# Nanobody interface review: a Streptomyces N-acetyltransferase

The site on this Streptomyces N-acetyltransferase poses a mixed chemical problem. Its strands, helices and loops place hydrophobic side chains among charged and polar groups, so a binder has to cover the greasy patches while replacing the hydrogen bonds that buried polar atoms would otherwise make with water.

Target sequence: MSGLRELLNRRFRSPHGTVRFHLDAPRGEAAGPRVLVFLDADDRTVGQLDHQVCGVCSAAFVRNIAVASHWQGRGVGREALTLLLDLAPGHRWSTSRQSTEGRGFFAALAEETGVDFVERGGRCPHMSTRA

Starting nanobody (VHH) sequence: EVQLVESGGGVVQPGGSLRLSCAASGFISSFIVLEWVRQAPGKGPEWVSSIFIRAGDTLYADSVKGRFTISRDNSKNTLYLQMNSLRPEDTALYYCARGNSGNLEDPEALRGYSSQGTLVTVSS

Folding the sequences together gives this model.
């Protein structure tokens, strides 16, 4: 059961259309699972980014990025991640297992942003997953 | 490990209907997005439809909007594609897959694998 959905003040604009971002965060759990939802102009979900952020440990974890095939390769995932980096400045970032394509994607983003995305760096102790 | 097995293809006349199934060997709720993709003879893969499992939102290629419906039944671990008003240009091998956003491989979803697809032939 999701907690608060918050429209974020960033838009991805492209010839293919515009994507808005909503953050769906659990109530009362500081480092619990969060979802950044990518919405097209018709308010349809076209992607999501599952992650966790812990302010106590200054750590963040990206579990998964899912983008509908029609929107892939257009930069929306990159924009979503840069938005999250801006929301969690000074955090160390880790990811779940990276695919071959993912290693290229995260390496390019790291070079652009100066943030290292450590594959399988894991969650901090405050980042709950399930009961 | 979750395997995805397609079924329900066959030969139909234009205007006919078919329902494709994609049976999972595990919980489909472990996927974020599932999709139907088709490949016509001599062509590259074409995205047909997606469903975001948690949100329930559905997306369709313009070529199939109004004729095809994607759905799922979590209790049966099955994804469906209802295809109505079929046309010869719908002839293709249809397969289901987890959505190809694939920069990361969640261990719980890594094993979603489509093996063969199911052939749909629309001809008079």
């Amino acid at each position: 059961m999701s907690g608060l959905r918050e429209l974020l003040n960033r838009r991805f604009r492209s010839p293919h259309g515009t994507v808005r971002f909503h953050l769906d965060a659990p109530r009362g759990e500081a480092a619990g699972p969060r979802v950044l939802v990518f919405l097209d102009a018709d308010d349809r979900t076209v992607g999501q980014l599952d992650h966790q952020v812990c302010g106590v440990c200054s750590a963040a974890f990206v579990r998964n990025i899912a983008v509908a095939s029609h929107w892939q390769g257009r930069g929306v995932g990159r924009e979503a991640l840069t938005l999250l980096l801006d929301l969690a400045p000074g955090h160390r970032w880790s990811t779940s297992r990276q695919s071959t394509e993912g290693r290229g994607f995260f390496a390019a983003l790291a070079e652009e942003t100066g943030v290292d995305f450590v594959e399988r760096g894991g969650r901090c102790p405050h980042m709950s997953t399930r009961a | 490990e979750v395997q995805l097995v397609e079924s329900g293809g066959g030969v139909v006349q234009p205007g006919g209907s078919l329902r494709l199934s994609c049976a999972a060997s595990g919980f489909i709720s472990s996927f974020i997005v599932l999709e139907w993709v088709r490949q016509a003879p001599g062509k590259g893969p074409e995205w047909v439809s997606s469903i975001f499992i948690r949100a329930g939102d559905t997306l369709y290629a313009d070529s199939v909007k109004g004729r095809f419906t994607i759905s799922r039944d979590n209790s049966k671990n099955t994804l469906y594609l209802q295809m109505n008003s079929l046309r010869p240009e719908d002839t293709a091998l249809y397969y289901c897959a987890r959505g190809n956003s694939g920069n990361l491989e969640d261990p719980e979803a890594l094993r979603g694998y489509s093996s063969q697809g199911t052939l749909v032939t629309v001809s008079s």

All structures and effects on binding described here come from computational prediction, not from experiment. Numbering runs sequentially along each chain and follows no antibody scheme. Each mutant is compared with the incumbent, the best design so far. The first incumbent is the starting nanobody, which cannot be placed reliably on the target.

## CDR2 and the edge of CDR1

F52R, which replaces an aromatic ring in CDR2 with a long cationic side chain, is predicted to impair binding. Neither version has a trustworthy pose, so contacts cannot explain the difference. F52 stays.

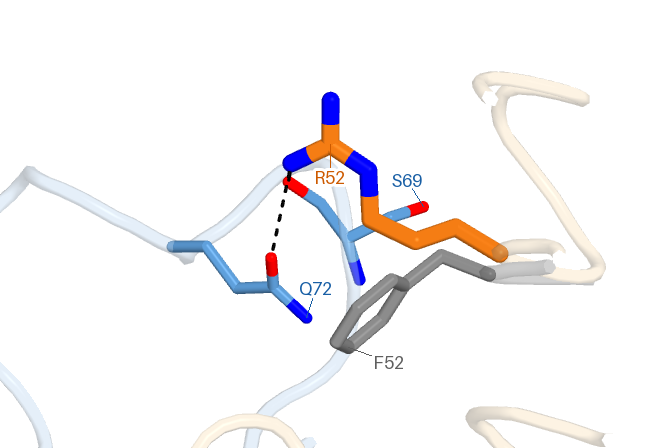
F52R near target S69 and Q72, with the old binder laid onto the new pose, the old side chain gray, the new one orange and target residues blue. Only one of the repeated predictions is pictured each time, with dashes for its possible hydrogen bonds; some don't hold up in repeat predictions, and the text doesn't count them.

E35V swaps an acid at the end of CDR1 for a small hydrophobic residue, and the predicted effect is negative. The placement remains too uncertain to suggest why, and E35 is kept.

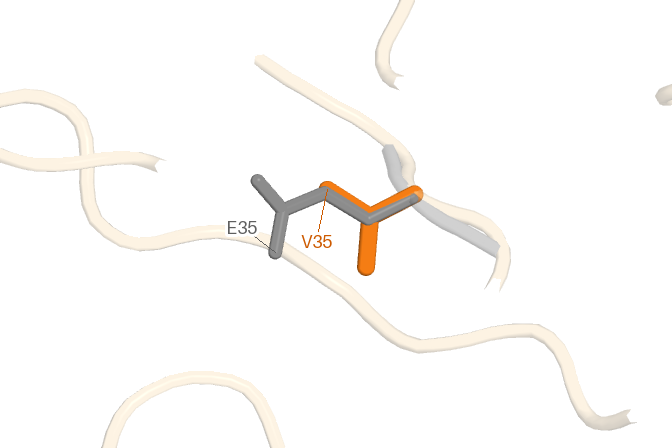
E35V, with the old binder laid onto the new pose and no target residue near enough to draw.

F52H puts a smaller, more polar ring in CDR2 and gives a poorer predicted binder. Again there is no dependable interface to interpret, and the starting design remains the incumbent.

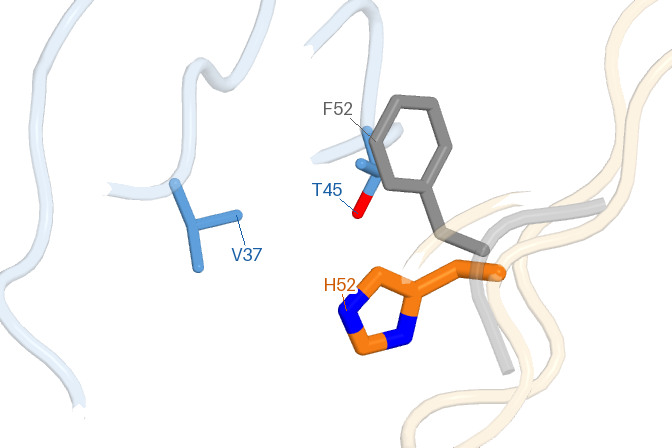
F52H near target V37 and T45, with the old binder laid onto the new pose.

## CDR3 against the target's strand, loop and helix

G102F, in the binder's CDR3, is predicted to improve binding. The complex now has a credible pose, in which the phenylalanine rests against target I65, E101, G102 and F105, while its backbone hydrogen-bonds to those of target I65 and S99. A ring in place of flexible glycine plausibly both fills a hydrophobic patch and steadies the loop. This mutant becomes the incumbent.

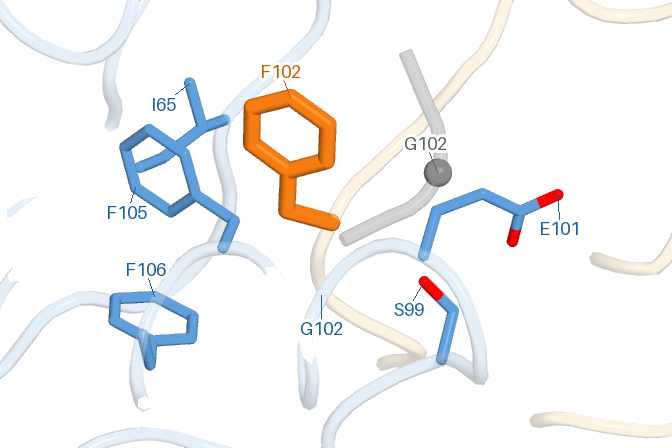
Binder mutation G102F among target I65, S99, E101, G102, F105 and F106.

L104S makes a nearby CDR3 side chain small and polar, and yields a far better predicted binder. Leucine lies against target S99 and pairs its backbone with that of target R97. Serine keeps the pairing, hydrogen-bonds to target N64 and reaches target S96 through its backbone.

Elsewhere, binder N100 gains a hydrogen bond to target S69, and binder N103 bonds to the backbone of target V62 and R63. Binder K65 moves away from the like-charged target R44, although binder R54 and L59 lose some packing. Serine probably lets CDR3 settle more closely against polar partners, and it is carried forward with F102.

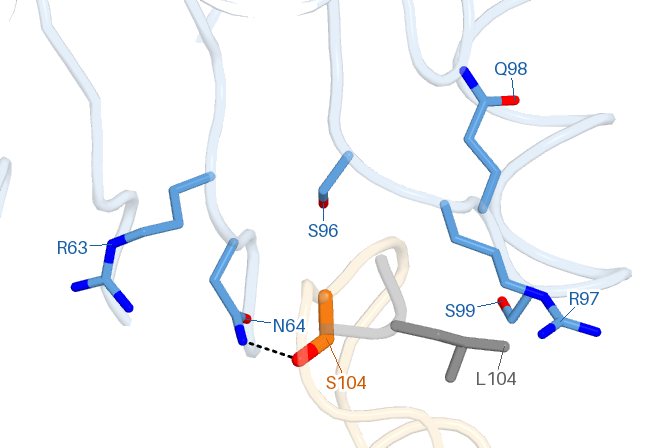
L104S beside target R63, N64 and S96 through S99.

E105K reverses a CDR3 charge and is predicted to be very harmful. The glutamate lies against target F61 and R63 and forms a salt bridge with target R123, whereas lysine brings a positive charge close to that arginine. Binder N100 and S101 also lose hydrogen bonds, suggesting that the repulsion disturbs more of the loop. E105 stays.

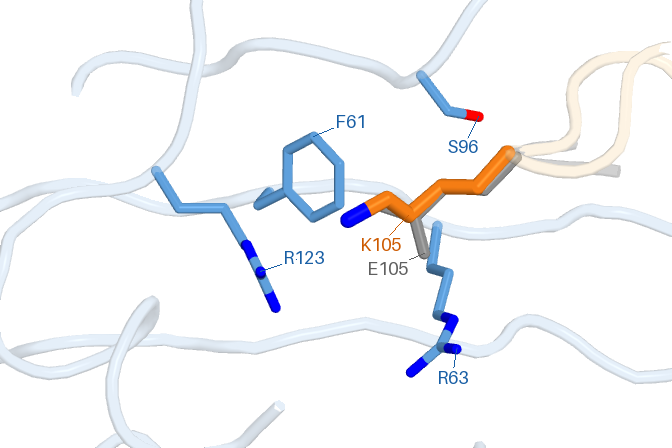
E105K with target F61, R63, S96 and R123.

N103V, exchanging a CDR3 amide for a branched hydrocarbon, is predicted to impair binding. The asparagine hydrogen-bonds to target S96 and to the backbone of target V62, R63 and I65. Valine packs in much the same place and makes a backbone bond to I65, but its side chain cannot satisfy those polar groups, which likely accounts for the loss. N103 is retained.

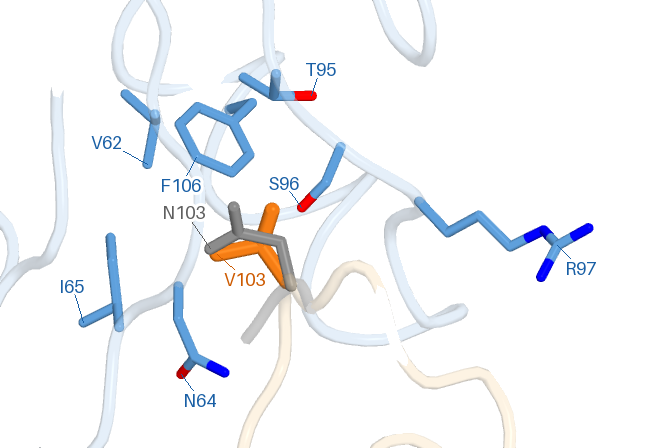
N103V among target V62, N64, I65, T95, S96, R97 and F106.

## The edge of CDR1 opposite target S69

With E35F, which introduces an aromatic ring, the predicted effect is strongly negative. In the incumbent, binder E35 touches target S69 and hydrogen-bonds to both its side chain and its backbone. Phenylalanine's ring cannot form those bonds, and the mutant no longer has a reliable pose. It is set aside.

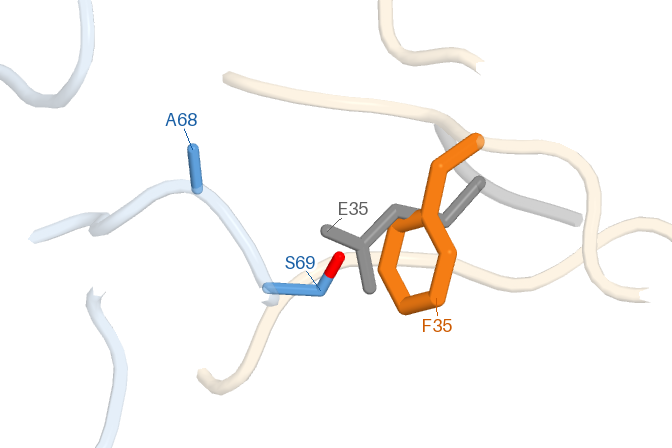
E35F beside target A68 and S69.

E35Y, a ring bearing a hydroxyl, gives a much poorer predicted binder. Tyrosine finds no consistent partner on the target. Binder W47 and N100 also lose their contacts with target S69, and N100 loses its backbone pairing with target V67. A hydroxyl on a bulky ring appears to be no substitute for the carboxylate, so E35 remains.

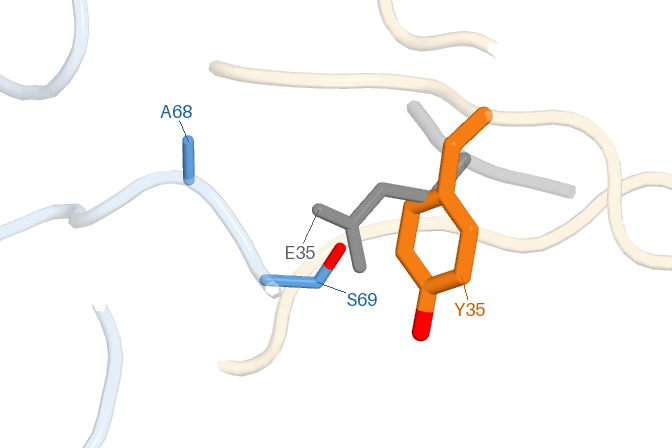
E35Y beside target A68 and S69.

## CDR3 around target N64

S104D adds a negative charge and is predicted to be harmful. Aspartate keeps serine's hydrogen bonds to target N64, S96 and R97, so its own contacts do not explain the result. Despite some gains along CDR3, binder W47 and N100 lose contact with target S69, and binder D57 with target R44. These shifts, or the cost of partly burying a charge, may be responsible. S104 stays.

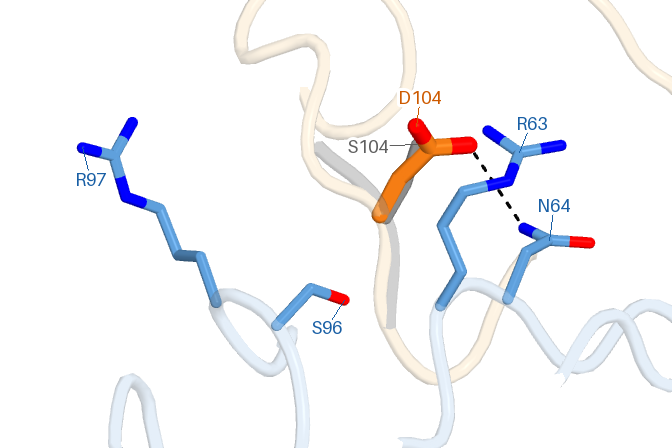
S104D with target R63, N64, S96 and R97.

S101N lengthens a polar CDR3 side chain, and its predicted effect is negative. The hydrogen bond to target N64 survives, and the binder gains others to target S99 and E101. However, binder N100 loses its bond to target S69, and binder N103 its backbone bond to target N64. The larger residue may nudge its neighbors out of position, and serine is kept.

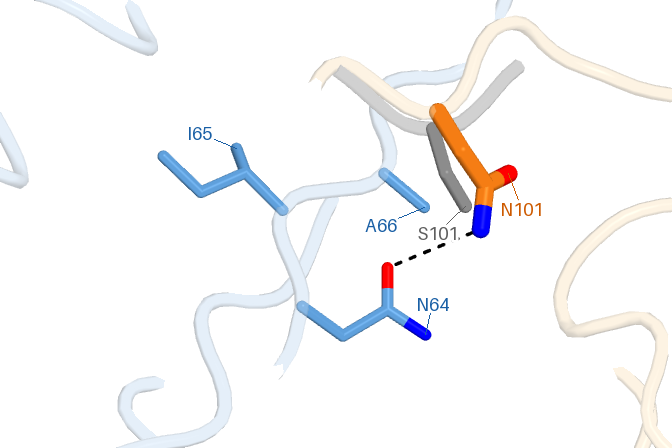
S101N next to target N64, I65 and A66.

S104Y, moving the hydroxyl onto a large ring, is predicted to impair binding severely. The backbone bonds to target S96 and R97 persist, but the bond to target N64 disappears. Binder N100 also lets go of target S69, and binder E105 of target F61. Together with leucine and aspartate, tyrosine suggests that this position suits a small, neutral hydrogen-bonding group. The incumbent is unchanged.

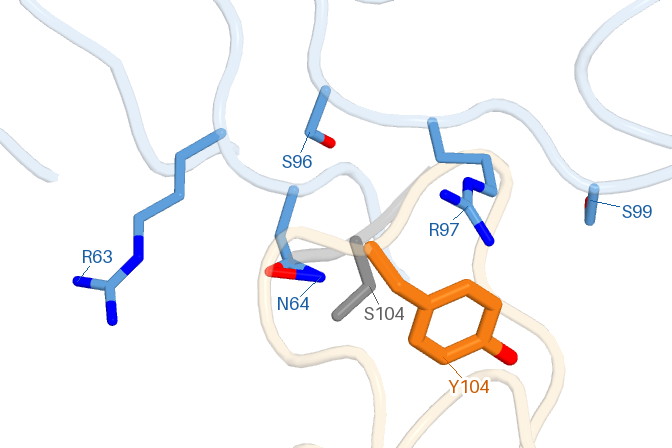
S104Y with target R63, N64, S96, R97 and S99.

## CDR2 on the target's sheet, and the base of CDR3

A55Y enlarges a CDR2 side chain and is predicted to be helpful. Alanine only grazes target T45, while tyrosine spreads over target V35, V37 and T45 and hydrogen-bonds to target D24. Its chemistry seems to match the patch, with a ring for the valines and a hydroxyl for the acid. Y55 joins F102 and S104 in the incumbent.

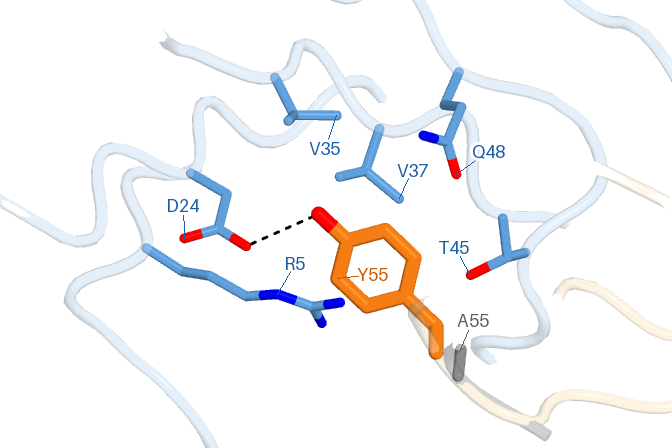
A55Y among target R5, D24, V35, V37, T45 and Q48.

N100H, placing an imidazole near the start of CDR3, makes a poorer predicted binder. Both residues pair their backbone with that of target V67, but asparagine also uses its side chain to bond to the V67 backbone and to target S69. Histidine instead contacts target Q72 and hydrogen-bonds to target E101. Binder W47 and S101 lose contacts as well, so the new partners apparently do not repay the losses. N100 stays.

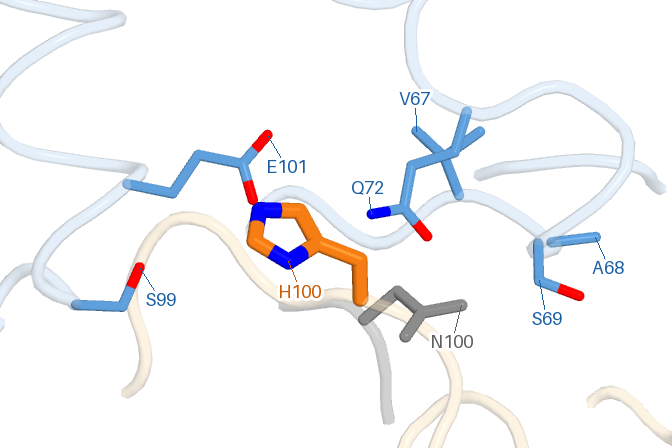
N100H with target V67, A68, S69, Q72, S99 and E101.

Y55L trades the CDR2 ring for an aliphatic side chain and is predicted to impair binding. Leucine touches target V37 and Q48 but gives up target V35, T45 and the hydrogen bond to D24. The salt bridge from binder R54 to target D24 also goes, as do some contacts of binder D57. As with alanine, the shortfall may lie in limited reach and the lack of a polar tip. Y55 is retained.

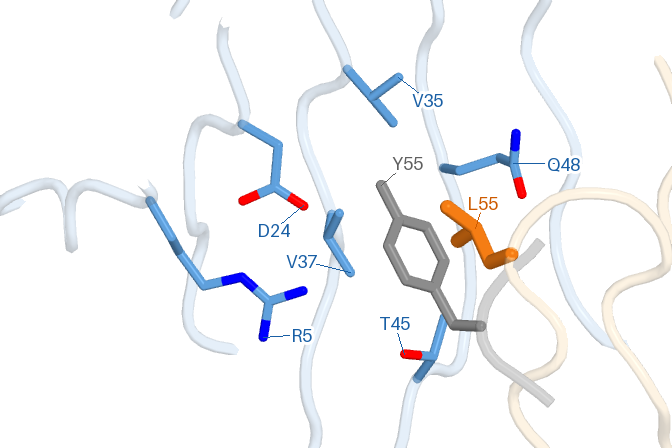
Y55L among target R5, D24, V35, V37, T45 and Q48.

## The interface as a whole

The best design carries A55Y, G102F and L104S. It is a far better predicted binder than the start, and its interface is modelled with confidence.

Final sequence: EVQLVESGGGVVQPGGSLRLSCAASGFISSFIVLEWVRQAPGKGPEWVSSIFIRYGDTLYADSVKGRFTISRDNSKNTLYLQMNSLRPEDTALYYCARGNSFNSEDPEALRGYSSQGTLVTVSS

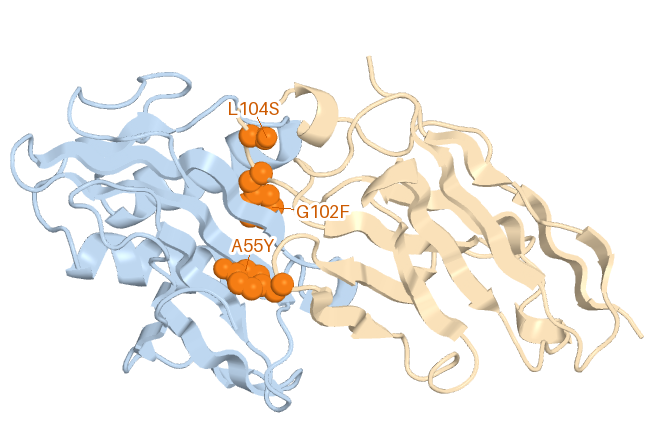
The final complex, with the target pale blue, the binder pale orange and the side chains that differ from the start as orange spheres.

The predictions favor a CDR3 that combines a hydrophobic anchor with closely fitted hydrogen bonds, many of them to the target's backbone. On the binder, that means an aromatic ring at 102, asparagines at 100 and 103, serines at 101 and 104, and an acid at 105 facing target R123. Outside CDR3, they favor glutamate at 35 opposite target S69, and tyrosine at 55 spanning the target's valines and D24. Binder F52 covers target T45 through G47 and A68, although its alternatives are compared only without a reliable pose.

The largest predicted penalties come from rings at binder position 35, bulky residues at 104 and a positive charge at 105. The predictions also argue against an acid at 104, valine at 103, leucine at 55 and larger polar residues at 100 and 101. Added bulk is favored at 55 and 102, where it meets hydrophobic surface, and is best avoided where compact side chains already satisfy the target's polar groups.